# Fitting a helical minibinder to a mycobacterial hemerythrin

This site on hemerythrin from Mycobacteriaceae posed a problem of mixed chemistry. Nonpolar and aromatic side chains lay along its helices and a neighbouring loop, bordered by many acidic groups and a few basic ones. A binder had to cover the nonpolar surface without cutting those charges off from water or a suitable partner.

Target sequence: MPLLRDYIAEHERAVDHGREAVRAMDRGELDVASLRLGEMFEELRSHWQGEENGLFAVMRTDELYAEHIDPLVVEHRELAAFLEVVDLSAPDDQKRVRKEIEELYVHIAKEEDGLFPAALTALDGPDWDAAMAGWQQAHPGRRMIS

Starting minibinder, 81 residues: MTPVEKLFARAIRAAARLGASPDTLALLARRFAALVAEIDAGNFTFWEIFRMIFDVYYDVLGLGGERFERRDRRDRRRFGL

This is the structural model for those sequences.
Amino acid sequence: MPLLRDYIAEHERAVDHGREAVRAMDRGELDVASLRLGEMFEELRSHWQGEENGLFAVMRTDELYAEHIDPLVVEHRELAAFLEVVDLSAPDDQKRVRKEIEELYVHIAKEEDGLFPAALTALDGPDWDAAMAGWQQAHPGRRMIS
Amino acid sequence: MTPVEKLFARAIRAAARLGASPDTLALLARRFAALVAEIDAGNFTFWEIFRMIFDVYYDVLGLGGERFERRDRRDRRRFGL
């Protein structure tokens, strides 16, 4: 399903920016690390909107999935709140960035190993059309990977 | 029906829609029944249960190669390999 390929590509780009931020922190290059973290956050904001208005909105109409999707959205909000105020000149914020990137991998695994396969078994053509429309709203002018 | 049993039923219906043979559907049902015992004996989160269900689903349908390779690549990136 093309939509899932776009979500996965978004995950990979966000994680790559996060890894680059950590590498810059390891070198003591905090200005570079801040730039990379901002790039990660910019990717994640549109990605989360594309999920929440797209696949999550469609899947949460099913009571079986709704209560398990809500915590994923909470995780989006919690990471966003930290990234909005992160200050890498504070050593505690550097430690927290490393922790949050590890938690981001765990979050992505829930989606890619669980939720995305569930969608492939549960959704029909109109469901996928609605999910793709929600993704497109979050990415105006971008074309889905075909 | 429990949430896990609902997921099994949905997975079996999805496999049938993909044209899985009666023998494949029976195997899937047997693998899911064994999985219920493992889930009941353990203490797994909902997402761990999802992963277990779909690992069985993709393995039985012969579609597991890409799924497991993608997961392995993601894990290597997480650990810097």
């Amino acid at each position: 399903m093309p939509l899932l390929r776009d979500y996965i590509a978004e995950h990979e780009r966000a994680v790559d920016h996060g890894r680059e931020a950590v590498r810059a922190m390891d070198r003591g290059e905090l200005d570079v690390a801040s730039l990379r973290l901002g790039e990660m956050f910019e990717e994640l904001r549109s990605h989360w909107q594309g999920e929440e208005n797209g696949l999550f909105a469609v899947m949460r109409t099913d009571e079986l999935y709704a209560e398990h999707i809500d915590p994923l959205v909470v995780e989006h909000r919690e990471l966003a709140a930290f990234l909005e105020v992160v200050d890498l000149s504070a050593p505690d914020d550097q430690k927290r960035v490393r922790k949050e990137i590890e938690e981001l991998y765990v979050h992505i695994a829930k989606e890619e190993d669980g939720l995305f396969p569930a969608a492939l078994t549960a959704l029909d053509g109109p469901d996928w059309d609605a999910a793709m429309a929600g993704w497109q709203q979050a990415h105006p002018g971008r074309r889905m990977i075909s | 029906m429990t949430p896990v049993e609902k997921l099994f039923a949905r997975a079996i219906r999805a496999a049938a829609r993909l044209g899985a043979s009666p023998d494949t559907l029976a195997l899937l049902a047997r693998r899911f029944a064994a999985l219920v015992a493992e889930i009941d004996a353990g203490n797994f989160t909902f997402w761990e249960i999802f992963r277990m269900i779909f690992d069985v689903y993709y393995d039985v349908l012969g579609l597991g190669g890409e799924r497991f390779e993608r997961r392995d690549r993601r894990d290597r990136r997480r650990f810097g390999l």

All structures and outcomes were computed rather than measured, with each change in binding reflecting how a structure prediction model judged the variant's interface. At each step, a script made one or more replacements in the parent, meaning the best binder so far.

## 1. R10→Y

The R10→Y variant, modelled in complex with the target, seemed no different as a binder. In binder helix 1, arginine had formed a salt bridge with target D62 and rested against L64. Tyrosine hydrogen-bonded to D62 and touched both L64 and Y65, apparently an even exchange. The parent was retained.

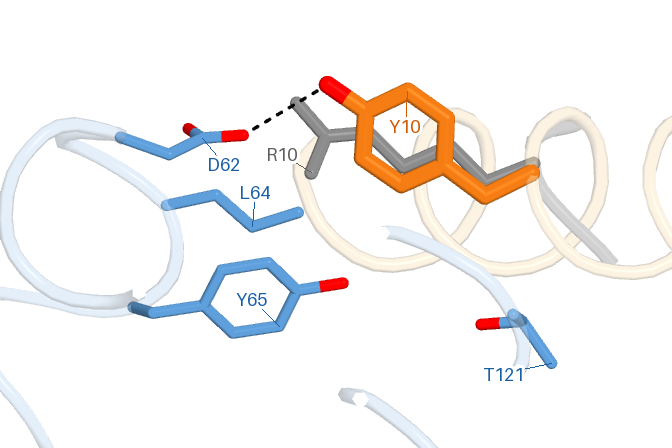
R10→Y, with the old side chain in gray, the new one in orange, and target D62, L64, Y65 and T121 in blue. In every panel, a dashed line is a polar contact in that particular model; the discussion ignores those that don't recur across predictions.

## 2. G80→Q

For G80→Q, the predicted consequence was that binding held. Glycine, at the end of binder helix 4, only grazed target R19, and glutamine did no more. The added side chain seemed to find little to do and was not kept.

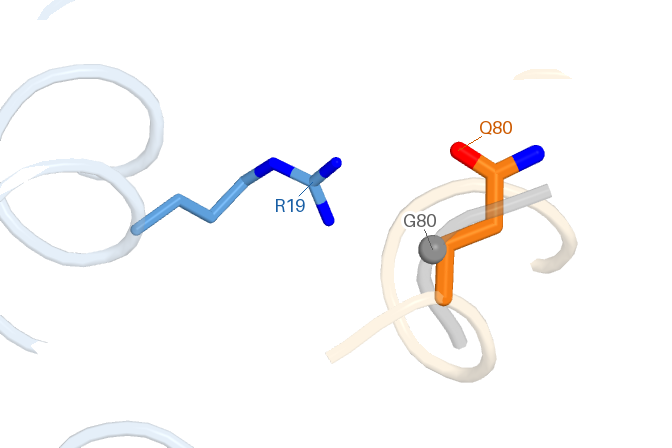
G80→Q beside target R19.

## 3. F54→D

When it came to F54→D, predicted binding got much worse. The phenylalanine in binder helix 3 had covered target P117, A118 and T121, whereas aspartate reached only P117. A short carboxylate probably paid for shedding water on a largely nonpolar patch that offered no compensating charge. It was discarded.

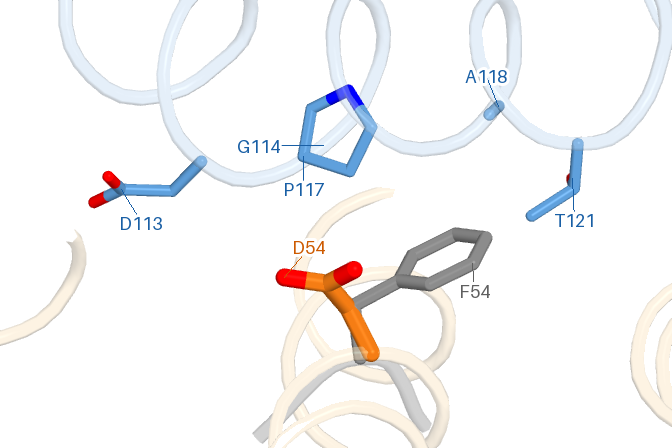
F54→D with target D113, G114, P117, A118 and T121.

## 4. F54→H

Modelled against the target, the F54→H variant appeared to bind about as well as the parent. Histidine lost target T121 but still lay on P117 and A118, suggesting that a flat ring could serve here even when fairly polar. The parent kept its phenylalanine.

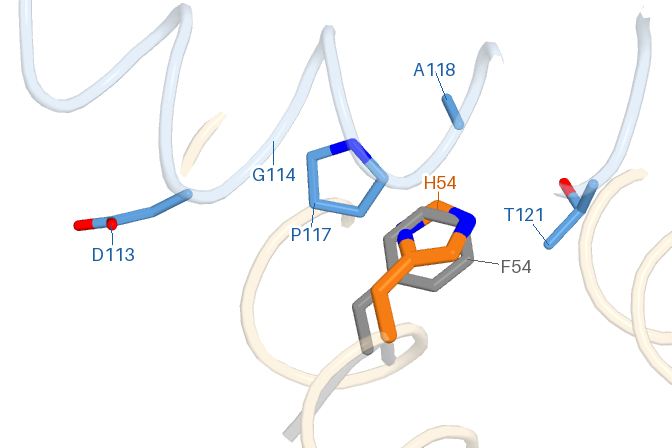
F54→H near target P117, A118 and T121.

## 5. L7→I

The computed effect of L7→I was that binding improved. Leucine in binder helix 1 had touched target L64 and Y65, while isoleucine touched only Y65. Binder R10 gained target A122, but binder R17 and F54 lost contacts with T121. These changes did not readily explain the gain. The variant became the parent.

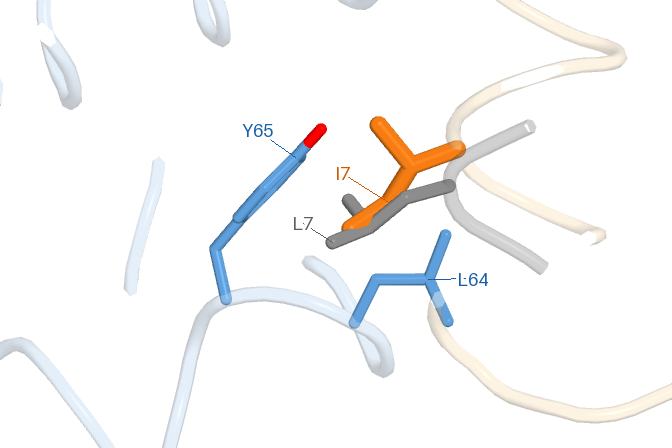
L7→I beside target L64 and Y65.

## 6. R67→K

With R67→K, predicted binding stayed where it was. Arginine in binder helix 4 had leaned on target D113 and hydrogen-bonded to its backbone. Lysine formed a salt bridge with D113 and bonded to the backbone of E112. Either cation seemed to suit this acidic edge, and arginine remained.

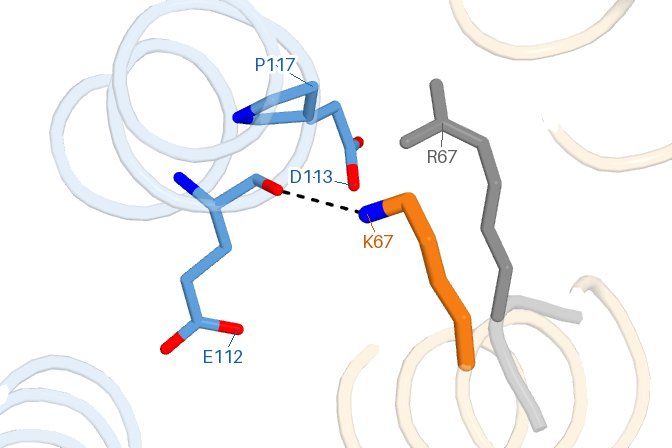
R67→K with target E112, D113 and P117.

## 7. R77→E

The R77→E variant emerged from modelling as a stronger binder. Arginine in helix 4 had paired with target D16 and lain against E12, V15 and Y105. Glutamate instead formed a salt bridge with target R19 and hydrogen-bonded to Y105, while binder L81 settled onto target I101, E102 and Y105. These gains plausibly outweighed repulsion from nearby D16, and the replacement was carried forward.

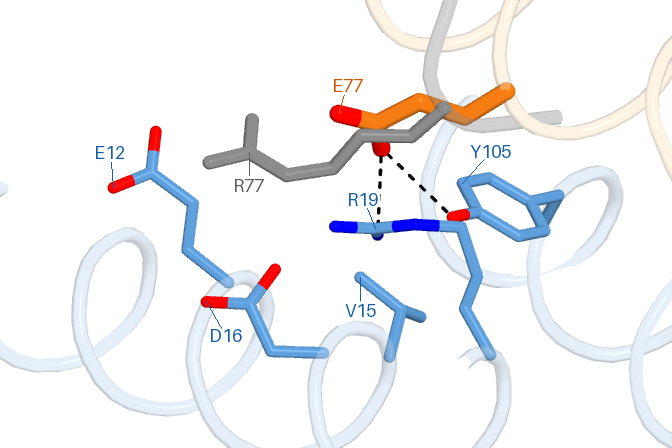
R77→E among target E12, V15, D16, R19 and Y105.

## 8. R10→E, R74→Y and L81→E

The predicted consequence of R10→E, R74→Y and L81→E was that binding worsened greatly. Binder position 10 lost its salt bridge to target D62. At 74, bridges to target E112 and D113 gave way to a hydrogen bond with E112, and position 81 let go of target V22, I101, E102 and Y105. Making the binder more negative probably suited this acidic surface poorly, although no single replacement could be blamed. None was kept.

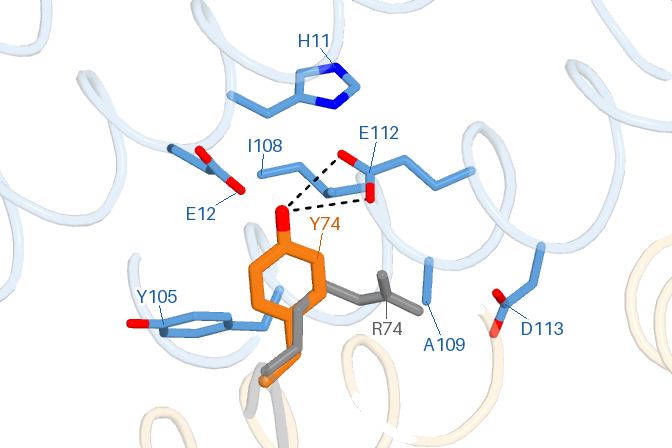
R74→Y with target Y105, I108, A109, E112 and D113.

## 9. A11→Y

As for A11→Y, modelled binding got far worse. Alanine in binder helix 1 had scarcely reached target T121. Tyrosine pressed against it and made a hydrogen bond, but binder K6 lost its salt bridge to target E63, and binder I7 shifted from target Y65 to L64. The bulky ring may have displaced the helix, so that a new bond came at the expense of existing contacts. Alanine stayed.

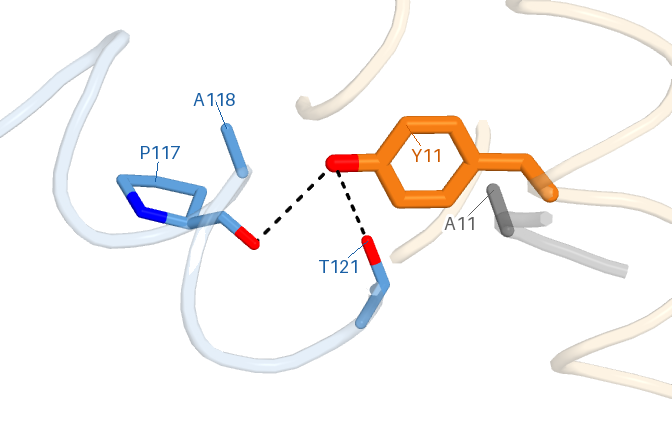
A11→Y near target P117, A118 and T121.

## 10. F50→W, R71→H and L81→I

The variant carrying F50→W, R71→H and L81→I was predicted to be a far weaker binder. In the parent, F50 had touched target Y65, R71 had paired with target D113, and L81 had covered the patch around target I101. The variant could not be placed reliably on the target, so no new contacts were available to explain the loss. It was set aside.

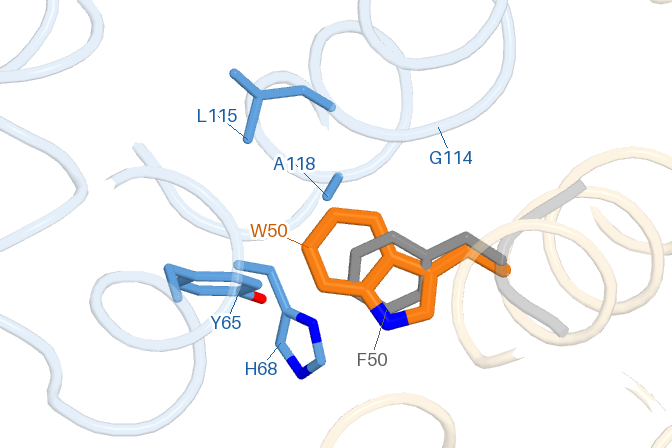
F50→W with target Y65, H68, G114, L115 and A118.

## 11. R10→K, F46→L and R78→I

The computed result of R10→K, F46→L and R78→I was a steep fall in binding. Lysine kept the positive charge but not the salt bridge to target D62. Leucine still met target H68, while isoleucine retained target E102 and Y105 but lost V106. Binder K6 also parted from target E63. A looser hold on the acidic loop may have contributed, though the effects could not be separated. The parent stood.

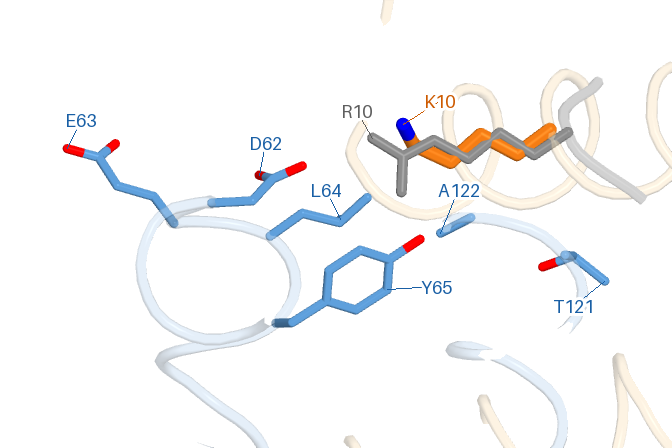
R10→K with target D62, E63, L64, Y65 and A122.

## 12. R78→N

When it came to R78→N, predicted binding got worse. The long arginine in binder helix 4 had stretched across target E102, Y105 and V106. Asparagine kept Y105 and hydrogen-bonded to target R19, which apparently did not repay the loss of reach and of positive charge near E102. Arginine was retained.

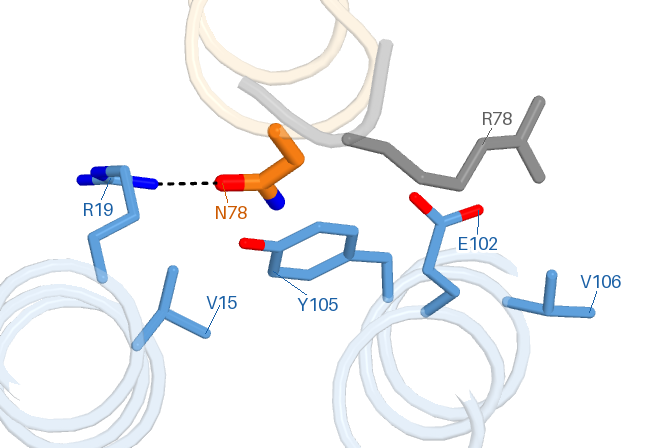
R78→N among target R19, E102, Y105 and V106.

## 13. F54→V

The F54→V variant, modelled with the target, seemed a much weaker binder. Like aspartate earlier, valine touched target P117 but lost A118, and the binder's K6 and I7 also gave up contacts with the target loop. Since histidine had been tolerated, the reach and shape of a ring appeared to matter more than hydrophobicity alone. Valine was not adopted.

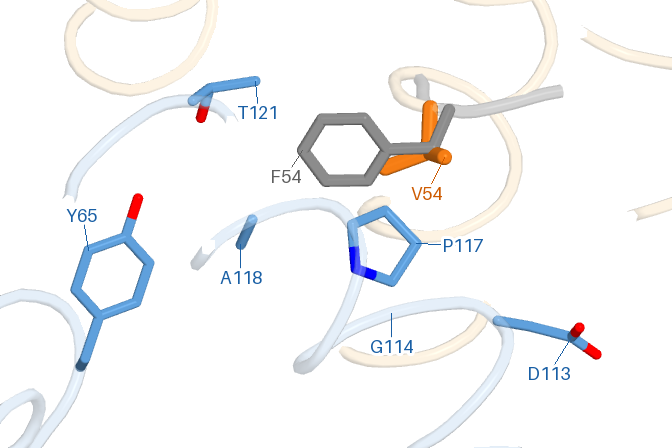
F54→V near target Y65, P117, A118 and T121.

## 14. R17→L, W47→K and F50→M

For R17→L, W47→K and F50→M, the prediction was that binding worsened sharply. The parent's R17 had only brushed target T121, but its W47 had nestled among target H68, L72, K110 and L115, and its F50 had met target Y65. No dependable complex emerged for the variant, which was dropped. Placing lysine in a partly nonpolar pocket beside target K110 was a plausible but unproven cause.

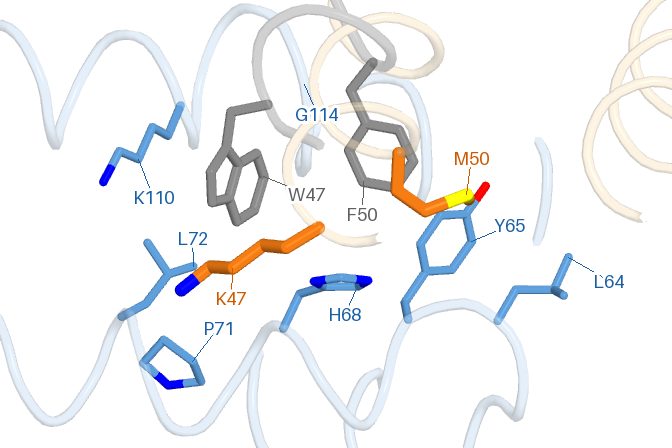
W47→K and F50→M, laid onto the parent's pose, with target Y65, H68, L72 and K110.

## 15. F8→Q, W47→F and F50→L

With F8→Q, W47→F and F50→L, computed binding got better. Binder position 8 made no lasting target contact before or after. Phenylalanine at 47 preserved the contacts with target H68, L72, K110 and L115, while leucine at 50 kept target Y65 and added G114. Binder F46 also reached target Y65, and binder F54 regained target T121. Smaller nonpolar side chains may have seated helix 3 better, but the credit belonged to the whole set, which passed into the new parent.

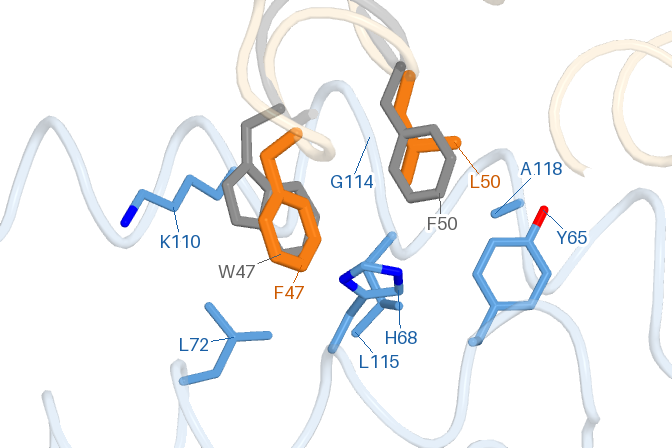
W47→F and F50→L with target Y65, H68, L72, K110, G114 and L115.

## 16. F47→L, E77→D and R78→P

The variant combining F47→L, E77→D and R78→P was modelled as a far weaker binder. Leucine kept only K110 of the target pocket, and aspartate, a methylene shorter than glutamate, lost its hold on target R19 and Y105. Proline gave up a salt bridge to target E102 and may have distorted binder helix 4. Any of these could have contributed, and none was carried forward.

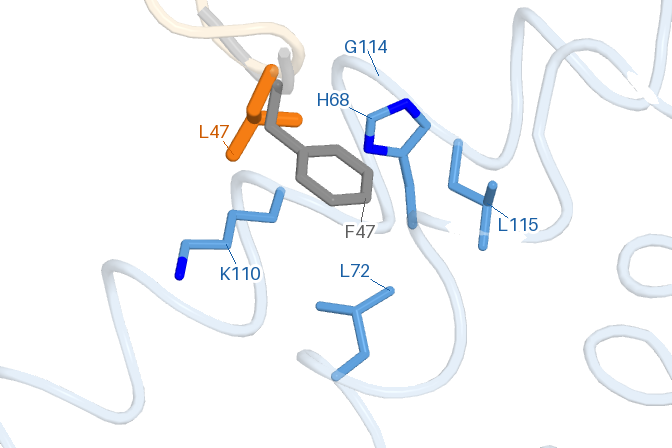
F47→L among target H68, L72, K110, G114 and L115.

## 17. I7→M

The expected consequence of I7→M was that binding held. In this parent, isoleucine touched target L64 and Y65. Methionine kept only Y65, while binder L50 picked up target A118. An unbranched nonpolar chain thus seemed to serve about equally well, and the parent was unchanged.

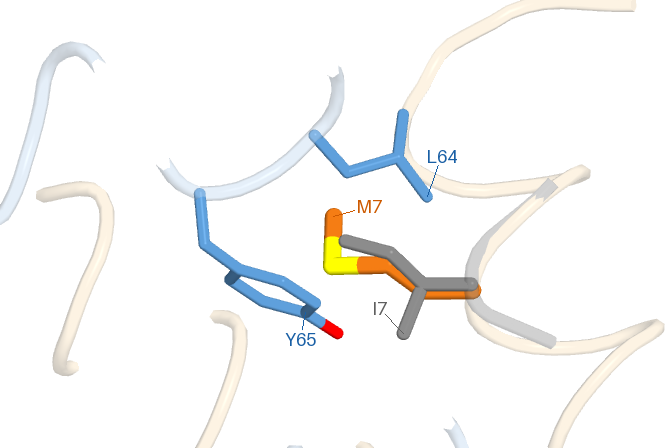
I7→M beside target L64 and Y65.

## The best design and what the target favored

The best design was the parent from step 15, carrying L7→I, F8→Q, W47→F, F50→L and R77→E. It was predicted to bind far better than the start, with a confidently modelled interface.

Final sequence: MTPVEKIQARAIRAAARLGASPDTLALLARRFAALVAEIDAGNFTFFEILRMIFDVYYDVLGLGGERFERRDRRDRERFGL

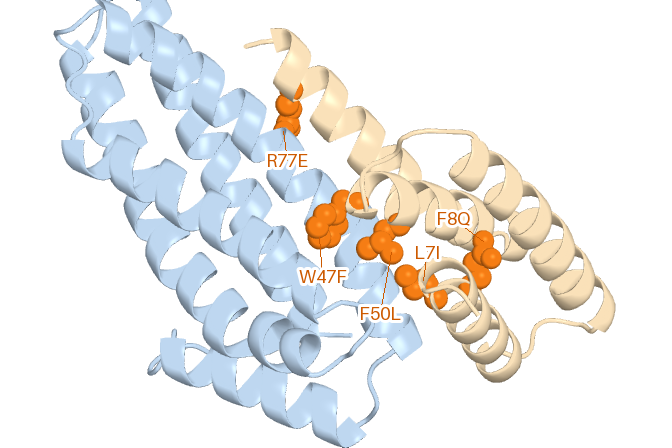
The final complex, with the target in pale blue, the binder in pale orange, and side chains that differ from the start as orange spheres.

The predictions favored a nonpolar centre on binder helix 3, with a ring at 54 spanning target P117 and A118. Phenylalanine at 47, between target H68, L72, K110 and L115, and leucine at 50, against target Y65, were also favored, though only tested in combination. On helix 1, isoleucine or methionine suited position 7 and the small alanine suited 11. Binder K6 paired with target E63, and either arginine or tyrosine at 10 engaged target D62.

Along helix 4, the predictions favored matching charges locally. Arginines at 67, 70, 71, 73 and 74 faced target E12, E112 and D113, and the long R78 reached target E102, but position 77 did better as a glutamate facing target R19. Binder L81 covered the patch around target V22 and I101.

The predictions argued against short side chains at 54, a bulky ring at 11 and asparagine at 78. Less directly, the combined replacements warned against putting charge at 47 or 81 and against giving up salt bridges to the target's acidic rim without compensating contacts.